Side-chain changes in a minibinder against a wheat terpene synthase N-terminal domain-containing protein

The target is a terpene synthase N-terminal domain-containing protein from Triticum.

Target sequence: MKTRRDKLKKDVLLLFKTCTNNLDRMTLVDVVQRLGIEHLFEEQTATALTDIHRSEFNSSNLHDVSLRFRLLREHGLWVSPGIHIHI

Starting binder sequence: DDDYLKINVRAILALRKFMAKSGFASARALQIVLLLLQLLNELYEEEEERRFAKAKKDKKKDENEETIKVIKKAKKELKKLIKIAEKAIKKAQ

This is the structural model for those sequences.
Amino acid sequence: MKTRRDKLKKDVLLLFKTCTNNLDRMTLVDVVQRLGIEHLFEEQTATALTDIHRSEFNSSNLHDVSLRFRLLREHGLWVSPGIHIHI
Amino acid sequence: DDDYLKINVRAILALRKFMAKSGFASARALQIVLLLLQLLNELYEEEEERRFAKAKKDKKKDENEETIKVIKKAKKELKKLIKIAEKAIKKAQ
């Protein structure tokens, strides 16, 4: 029976809805993409990426900055040079 | 046209390496990973079942039997990674 799969999918949907910070959103999108199951969560991924794109992201962690850039670029969202331009 | 089995063994092994380097910063990130791994395991079991039914009916038997072998290998690695994630969550709490 497929009850366990349905429960797990609902739990993932809830995670997309209840993430409160961009690092968790980026982790969720990144892992969903890495595991090859993003087609199950297309709407949720698009919403999460929109939230990541719109948020001010102030991090000194190069991994997090690079991850944000990669995720947004891979999904066709413009990454403003103004965020990366520092003098 | 998308067979979600084509890249997952490599992805599972790469995620294991990332987790071994403490790539996930928090118990919540590890819980996210664990939940996604469990969902993927259920999807692999369903696909294996479908492929077995097709092979039993002799529909593309060789192709389906080869795919079943790949799924079994991926499930074996996935179950190991699930155990690693479960232990990591307990340690982080």
């Amino acid at each position: 029976m497929k009850t366990r799969r349905d429960k797990l999918k609902k739990d993932v949907l809830l995670l997309f809805k209840t993430c409160t910070n961009n690092l968790d959103r980026m982790t969720l999108v990144d892992v969903v993409q890495r595991l090859g199951i993003e087609h199950l969560f297309e709407e949720q991924t698009a919403t999460a990426l929109t939230d990541i794109h719109r948020s001010e992201f102030n991090s000194s962690n190069l991994h997090d900055v690079s991850l944000r850039f990669r995720l947004l670029r891979e999904h066709g969202l413009w990454v403003s040079p103004g965020i990366h331009i520092h003098i | 046209d998308d067979d979600y089995l084509k890249i997952n063994v490599r992805a599972i092994l790469a995620l294991r390496k990332f987790m071994a380097k403490s790539g996930f910063a928090s118990a919540r990130a590890l819980q996210i990973v664990l939940l996604l791994l469990q969902l993927l395991n259920e999807l692999y079991e369903e696909e294996e079942e479908r492929r077995f039914a097709k092979a039993k009916k002799d529909k593309k038997k060789d192709e389906n039997e080869e795919t079943i072998k790949v799924i079994k290998k991926a499930k074996k690695e996935l179950k190991k990674l699930i155990k690693i994630a479960e232990k990591a969550i307990k340690k982080a709490q």

All structures and outcomes described here are computed predictions, and none has been checked by experiment.

1. The first design combines p.Arg28Met, p.Leu36Met and p.Leu39Val in the binder's second helix. Arg28 forms a salt bridge with target Asp24, Leu36 rests on target Val12, Val31 and Val32, and Leu39 meets target Arg5, Leu8, Lys9 and Phe41. Predicted affinity decreases sharply. The binder shifts, the bridge disappears, Met36 trades Val31 for other nonpolar neighbors, and Val39 holds only Leu8. Lost charge pairing and altered packing may both contribute.

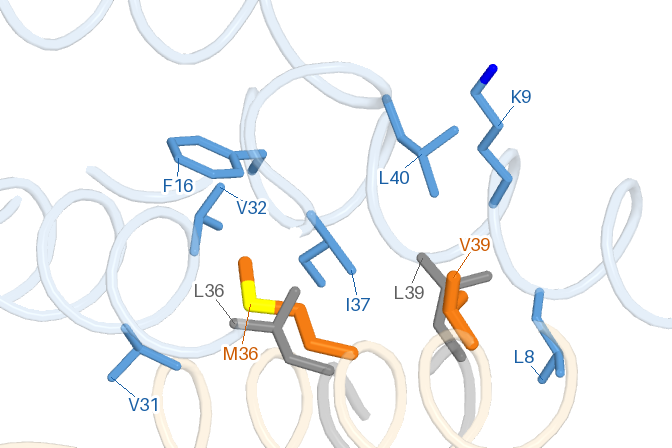
Changes p.Leu36Met and p.Leu39Val near target Leu8, Val31 and Val32, with old side chains gray, new ones orange and target residues blue. Each close-up shows one of several predicted models, with close polar atoms joined by dashes; the description keeps to bonds found in a majority of the models.

2. Again from the starting design, p.Leu35Met replaces a second-helix leucine lying against target Asp11, Val12 and Leu15. Predicted affinity is essentially unchanged. Methionine keeps the same partners, suggesting that either nonpolar chain can cover this patch. Leucine stays.

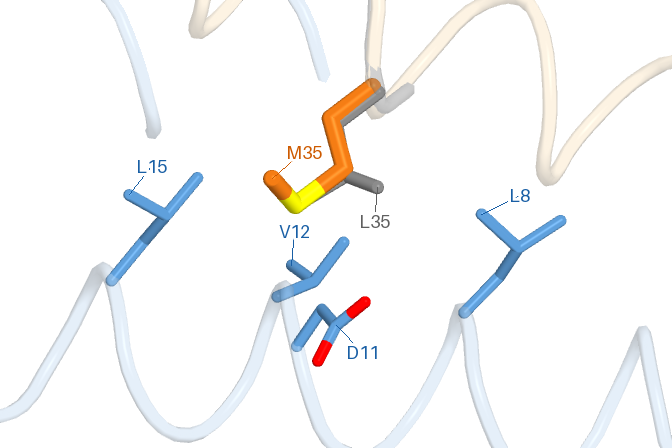
Change p.Leu35Met beside target Asp11, Val12 and Leu15.

3. Farther along that helix, p.Glu46Gln removes the charge from a glutamate paired with target Arg5. By the model, the design is about as likely to bind as before. Gln46 hydrogen-bonds to the same arginine, so the salt bridge appears dispensable. The change is not kept.

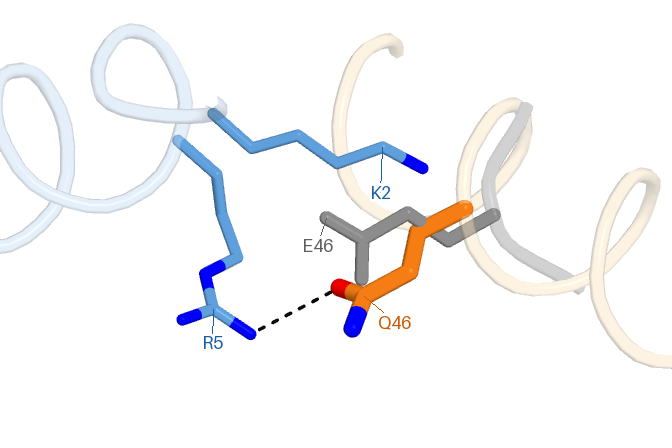
Change p.Glu46Gln with target Lys2 and Arg5.

4. This design carries p.Phe24Tyr, p.Leu36Arg and p.Glu46His. The binder's loop residue Phe24 has no steady partner, Leu36 sits among the target's valines, and Glu46 pairs with target Arg5. It is far less likely to bind, by the model, which finds no reliable placement for it. Burying arginine among valines is a plausible cause, though its effect is not isolated.

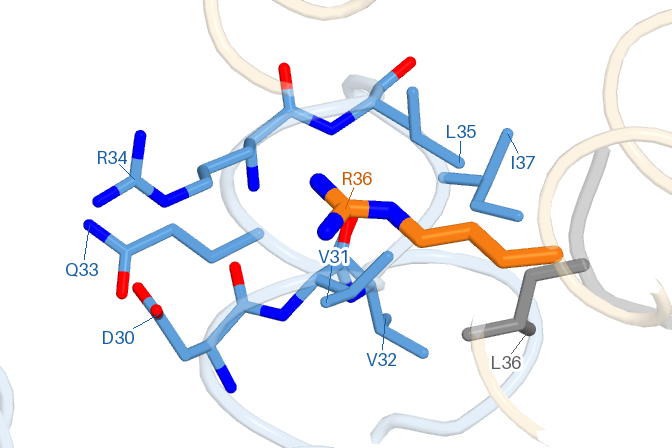
Change p.Leu36Arg, overlaid on the earlier pose, near target Val31, Val32 and Leu35.

5. The change p.Asn8Tyr enlarges a binder loop residue that only grazes target Leu35 and Gly36. It is predicted to destabilize the complex greatly. Tyr8 finds no lasting partner, and the contacts do not explain so large a loss. The starting sequence remains the best design so far.

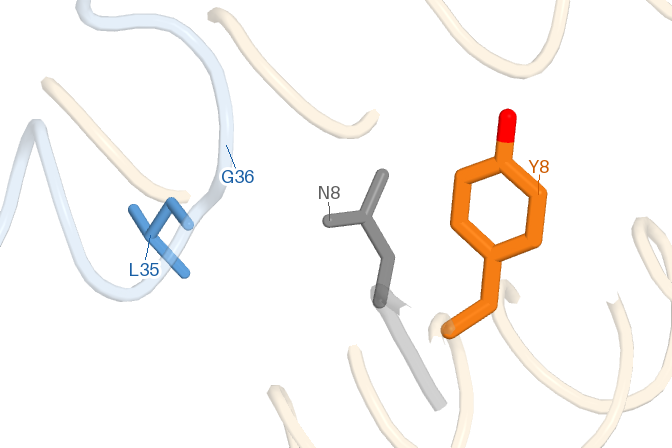
Change p.Asn8Tyr near target Leu35 and Gly36.

6. With p.Glu46Val, a short, branched, nonpolar side chain replaces the glutamate bridged to target Arg5. Predicted affinity increases. Val46 merely brushes target Met1 and Arg5, but elsewhere binder Tyr4 gains a backbone hydrogen bond to target His39 and binder Ile32 reaches target Thr27, while binder Leu35 loses target Leu15. The benefit may come from subtle reseating, since valine itself touches so little. This becomes the best design so far.

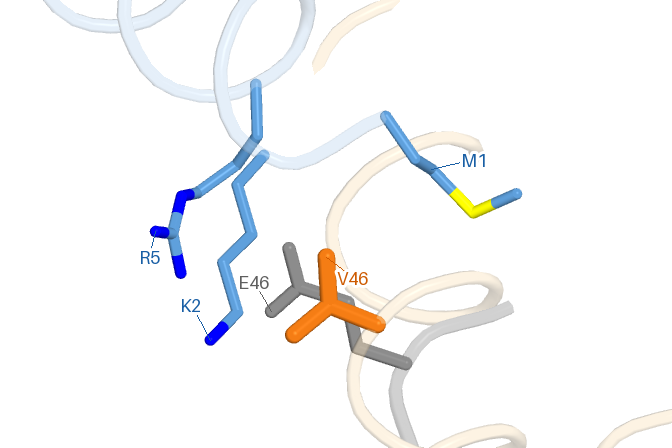
Change p.Glu46Val with target Met1, Lys2 and Arg5.

7. On this Val46 background, p.Leu40Arg puts a charge into the second helix where the binder's leucine meets target Leu35. The design is less likely to bind, by the model. Arg40 hydrogen-bonds to the backbone of that target leucine and reaches target Ile37, but binder Tyr4 loses its hydrogen bond and binder Phe24 leaves target Thr27 and Val31. The longer side chain may disturb the surrounding fit.

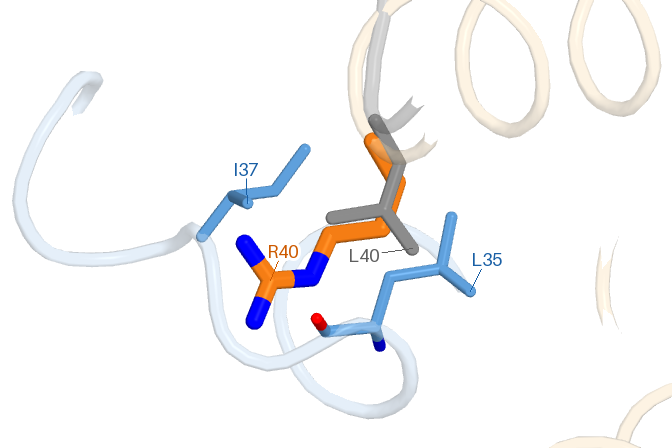
Change p.Leu40Arg beside target Leu35 and Ile37.

8. The change p.Glu45Tyr replaces a second-helix glutamate that touches target Met1. It is predicted neither to stabilize nor to destabilize the complex appreciably. Tyr45 makes no persistent contact, so the contact with the target's terminus probably counts for little. Glutamate is retained.

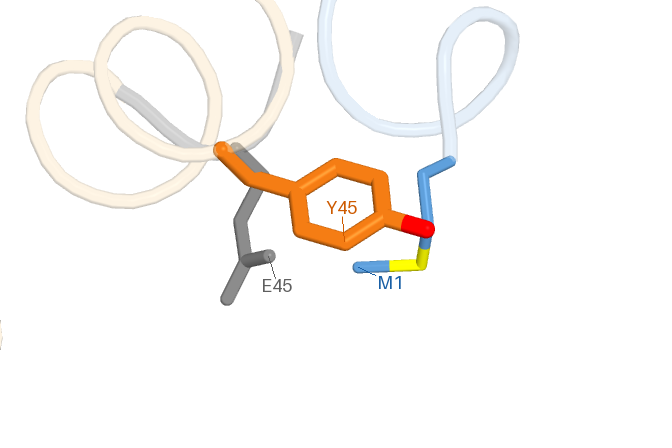
Change p.Glu45Tyr near target Met1.

9. Next, p.Leu39Phe places an aromatic ring where the binder's leucine contacts target Leu8, Lys9 and Phe41. Predicted affinity holds steady. Phe39 keeps those neighbors and adds target Val12, Ile37 and Leu40. This largely hydrophobic site seems to have room for the ring without rewarding it, and the Val46 design remains the best so far.

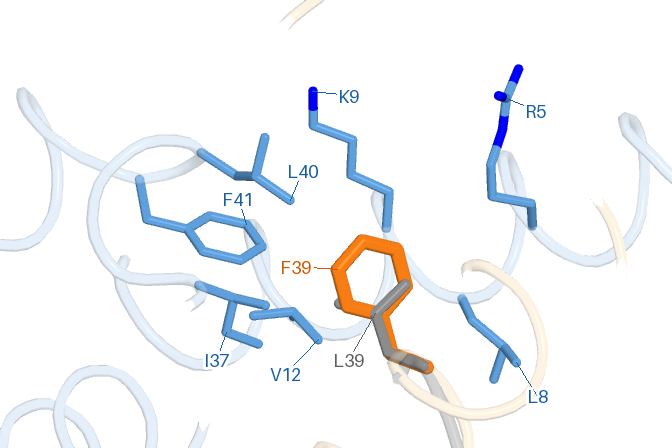
Change p.Leu39Phe among target Leu8, Lys9, Val12, Ile37, Leu40 and Phe41.

10. One position along, p.Leu40Phe enlarges the binder residue resting on target Leu35. A large decrease in predicted affinity follows. Phe40 also reaches target Ile37, while binder Tyr4 loses its hydrogen bond and binder Ile32 loses target Leu15. Arginine cost that same hydrogen bond, suggesting that extra bulk here unsettles the interface whether charged or nonpolar.

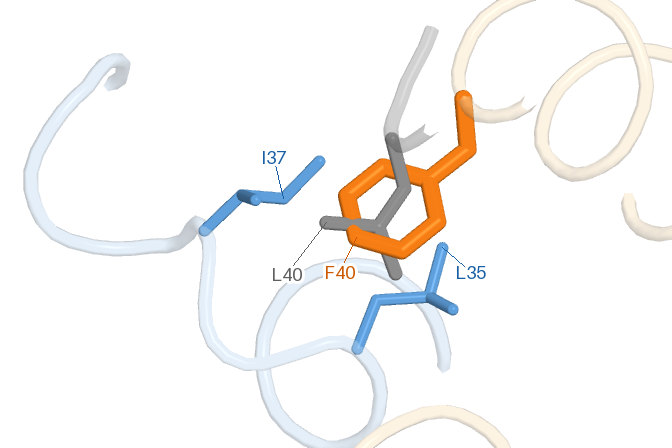
Change p.Leu40Phe beside target Leu35 and Ile37.

11. The change p.Leu36Phe introduces a ring where the binder's leucine nestles against target Val12, Val31 and Val32. The design is much less likely to bind, by the model. Phe36 spreads onto target Phe16, Leu28, Leu35, Ile37 and Phe41, yet binder Ile32 parts from target Asp24 and binder Leu43 from target Leu40. The ring may act as a wedge, gaining neighbors while loosening the helix on either side.

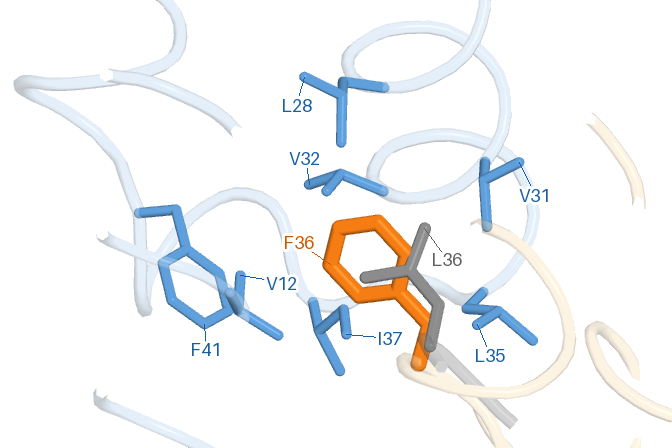
Change p.Leu36Phe among target Val12, Leu28, Val31, Val32 and Phe41.

12. In p.Leu43Ile, an isomer replaces the second-helix leucine lying on target Arg5 and Leu40. Predicted affinity stays about level. Ile43 keeps both partners, so branching seems to matter little here. The change is set aside.

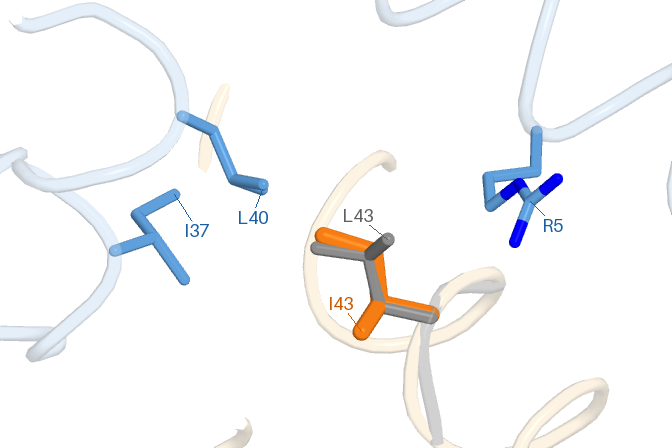
Change p.Leu43Ile with target Arg5, Ile37 and Leu40.

13. This design joins p.Ala29Glu, p.Ile32Leu and p.Glu49Asp in the second helix. Ala29 skims target Thr27, Ile32 contacts target Leu15, Asp24, Thr27 and Leu28, and Glu49 touches target Met1. Together they are predicted to destabilize the complex severely. Glu29 settles against Thr27, Leu32 loses both target leucines, Asp49 loses its partner, and binder Arg50 approaches the like-charged target Arg5. Poorer hydrophobic packing at position 32 is one possible cause among several.

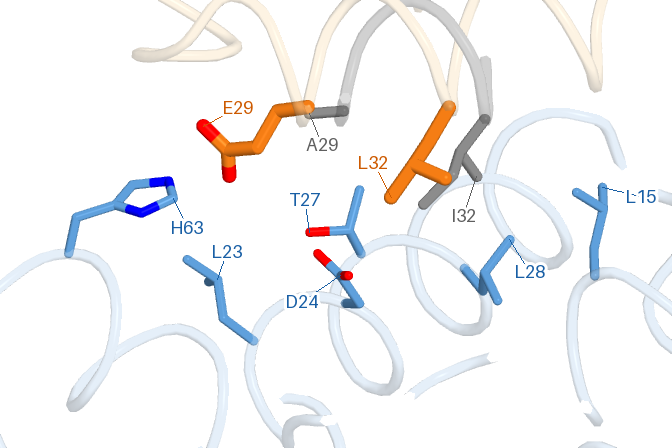
Changes p.Ile32Leu and p.Ala29Glu near target Leu15, Asp24, Thr27 and Leu28.

14. Here p.Phe18Leu accompanies p.Leu39Phe and p.Glu42Ala. Phe18, in the binder's first helix, touches target Arg34; Leu39 meets target Leu8, Lys9 and Phe41; and Glu42 lies against target Arg5 and Leu8 while forming a salt bridge with Arg4. The combination is predicted to stabilize the complex. Leu18 keeps Arg34, Phe39 again extends its hydrophobic contacts, and Ala42 stays against Arg4 and Arg5 as binder Glu45 takes over the bridge. Since Phe39 alone made little difference, the gain presumably needs at least one of the other changes. All three carry forward in the new best design so far.

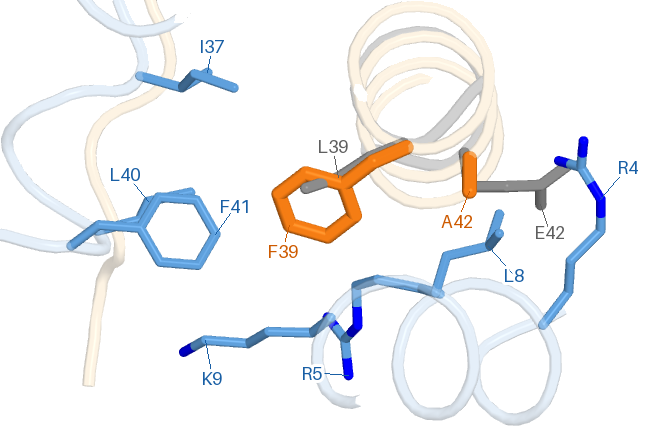
Changes p.Leu39Phe and p.Glu42Ala near target Arg4, Arg5, Leu8 and Phe41.

15. The next design adds p.Ala29Gln, p.Leu40Arg and p.Arg50Glu to the second helix. Ala29 lightly touches target Thr27, Leu40 contacts target Leu35, and Arg50 has no regular partner. Binding becomes far less likely, by the model, and no dependable arrangement of the complex emerges. Arg40 is a suspect, having been unfavorable alone, but the other changes may add to the loss.

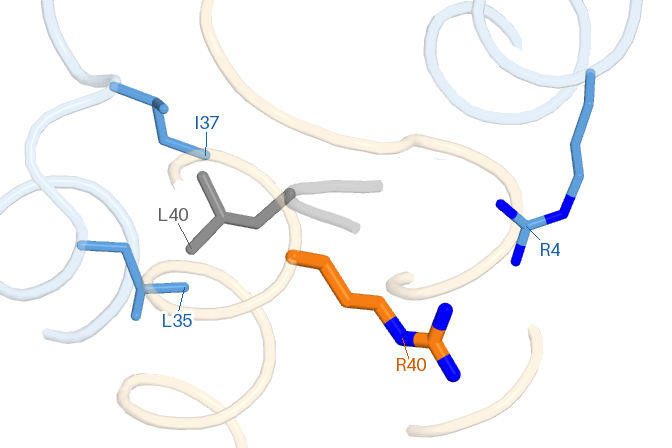
Change p.Leu40Arg, overlaid on the earlier pose, near target Arg4, Leu35 and Ile37.

16. The changes p.Leu15Arg, p.Phe24Leu and p.Glu45Lys span both helices and the connecting loop. Binder Leu15 rests on target Leu35, Phe24 on target Thr27 and Val31, and Glu45 pairs with target Arg4. Predicted affinity decreases. Arg15 lies near target Arg34, Leu24 loses steady contact, and Lys45 touches target Met1 with no salt bridge. Charge repulsion and lost packing could each contribute, and none of the changes is kept.

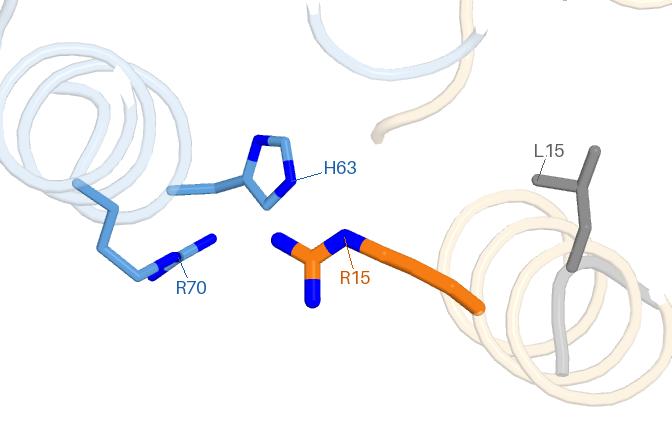
Change p.Leu15Arg, with the old binder overlaid on the new pose, and target His63 and Arg70.

17. This design brings in large aromatics through p.Asp3Tyr, p.Phe39Trp and p.Ala42Trp. The binder's loop residue Asp3 touches target Leu40, Phe39 occupies the site around target Leu8 and Phe41, and Ala42 adjoins target Arg4 and Arg5. Predicted affinity decreases steeply, and the model cannot place the binder with confidence. Tryptophans a helical turn apart may overcrowd the interface, although no single change can be blamed.

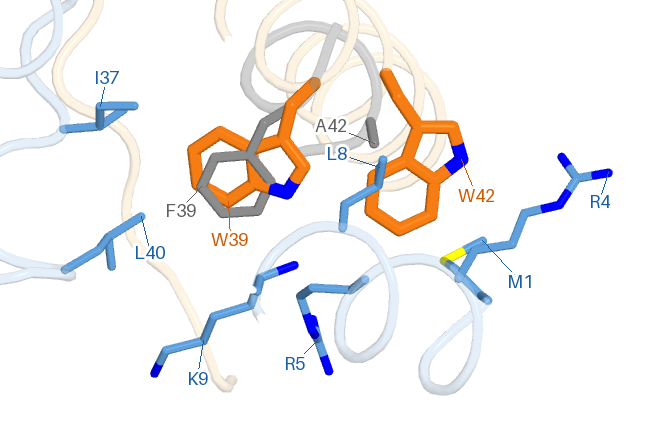
Changes p.Phe39Trp and p.Ala42Trp near target Arg4, Arg5, Leu8 and Leu40.

18. On its own, p.Ala29Gln lengthens the binder residue that skims target Thr27. The design is no more or less likely to bind, by the model. Gln29 hydrogen-bonds to Thr27 and touches target Leu23, but such a bond may do little more than replace one with water. Alanine stays.

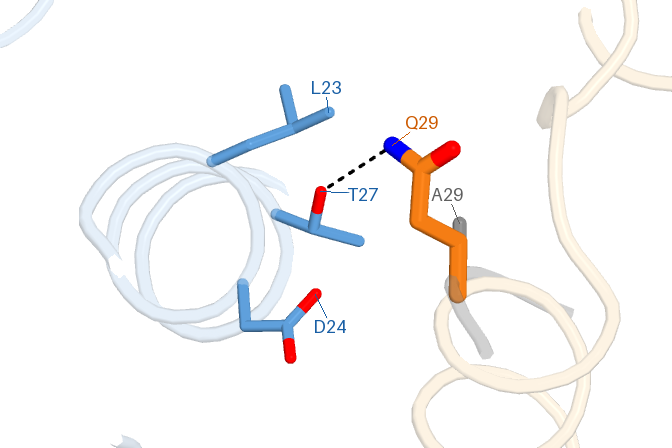
Change p.Ala29Gln with target Leu23, Asp24 and Thr27.

The best design overall is design 14, which carries p.Phe18Leu, p.Leu39Phe, p.Glu42Ala and p.Glu46Val. Its interface is modelled with confidence, and its predicted affinity exceeds that of the starting binder.

Final binder sequence: DDDYLKINVRAILALRKLMAKSGFASARALQIVLLLLQFLNALYEVEEERRFAKAKKDKKKDENEETIKVIKKAKKELKKLIKIAEKAIKKAQ

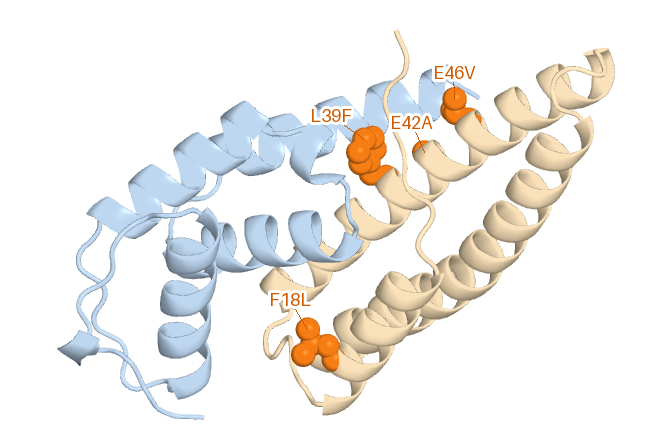
The whole final complex, with the target pale blue, the binder pale orange and side chains that differ from the start as orange spheres.

For this target, the predictions favor a helix with a nonpolar face of well-matched size. Binder positions 32, 35, 36, 39, 40 and 43 carry that face, covering the surface formed by target Leu8, Val12, Leu15, Leu28, Val31, Val32, Leu35, Leu40 and Phe41. Leucine is favored at 36 and 40. Position 35 accepts leucine or methionine, 39 leucine or phenylalanine, and 43 leucine or isoleucine. Isoleucine is the safer choice at 32, although its replacement is tested only alongside other changes.

Around this core, the preferred design pairs binder Arg28 with target Asp24 and binder Glu45 with target Arg4, keeps nonpolar contacts through binder Leu15, Leu18 and Phe24, and hydrogen-bonds binder Tyr4 to target His39. Beside the target's basic N-terminus, valine is favored over glutamate at 46, and alanine at 42 works in combination. The predictions argue against phenylalanine at 36 or 40, arginine at 40 and tyrosine at 8, and less directly against paired tryptophans at 39 and 42 or positive charges near the target's arginines. Added contacts alone are a poor guide to predicted affinity, particularly when they come at the expense of the neighboring fit.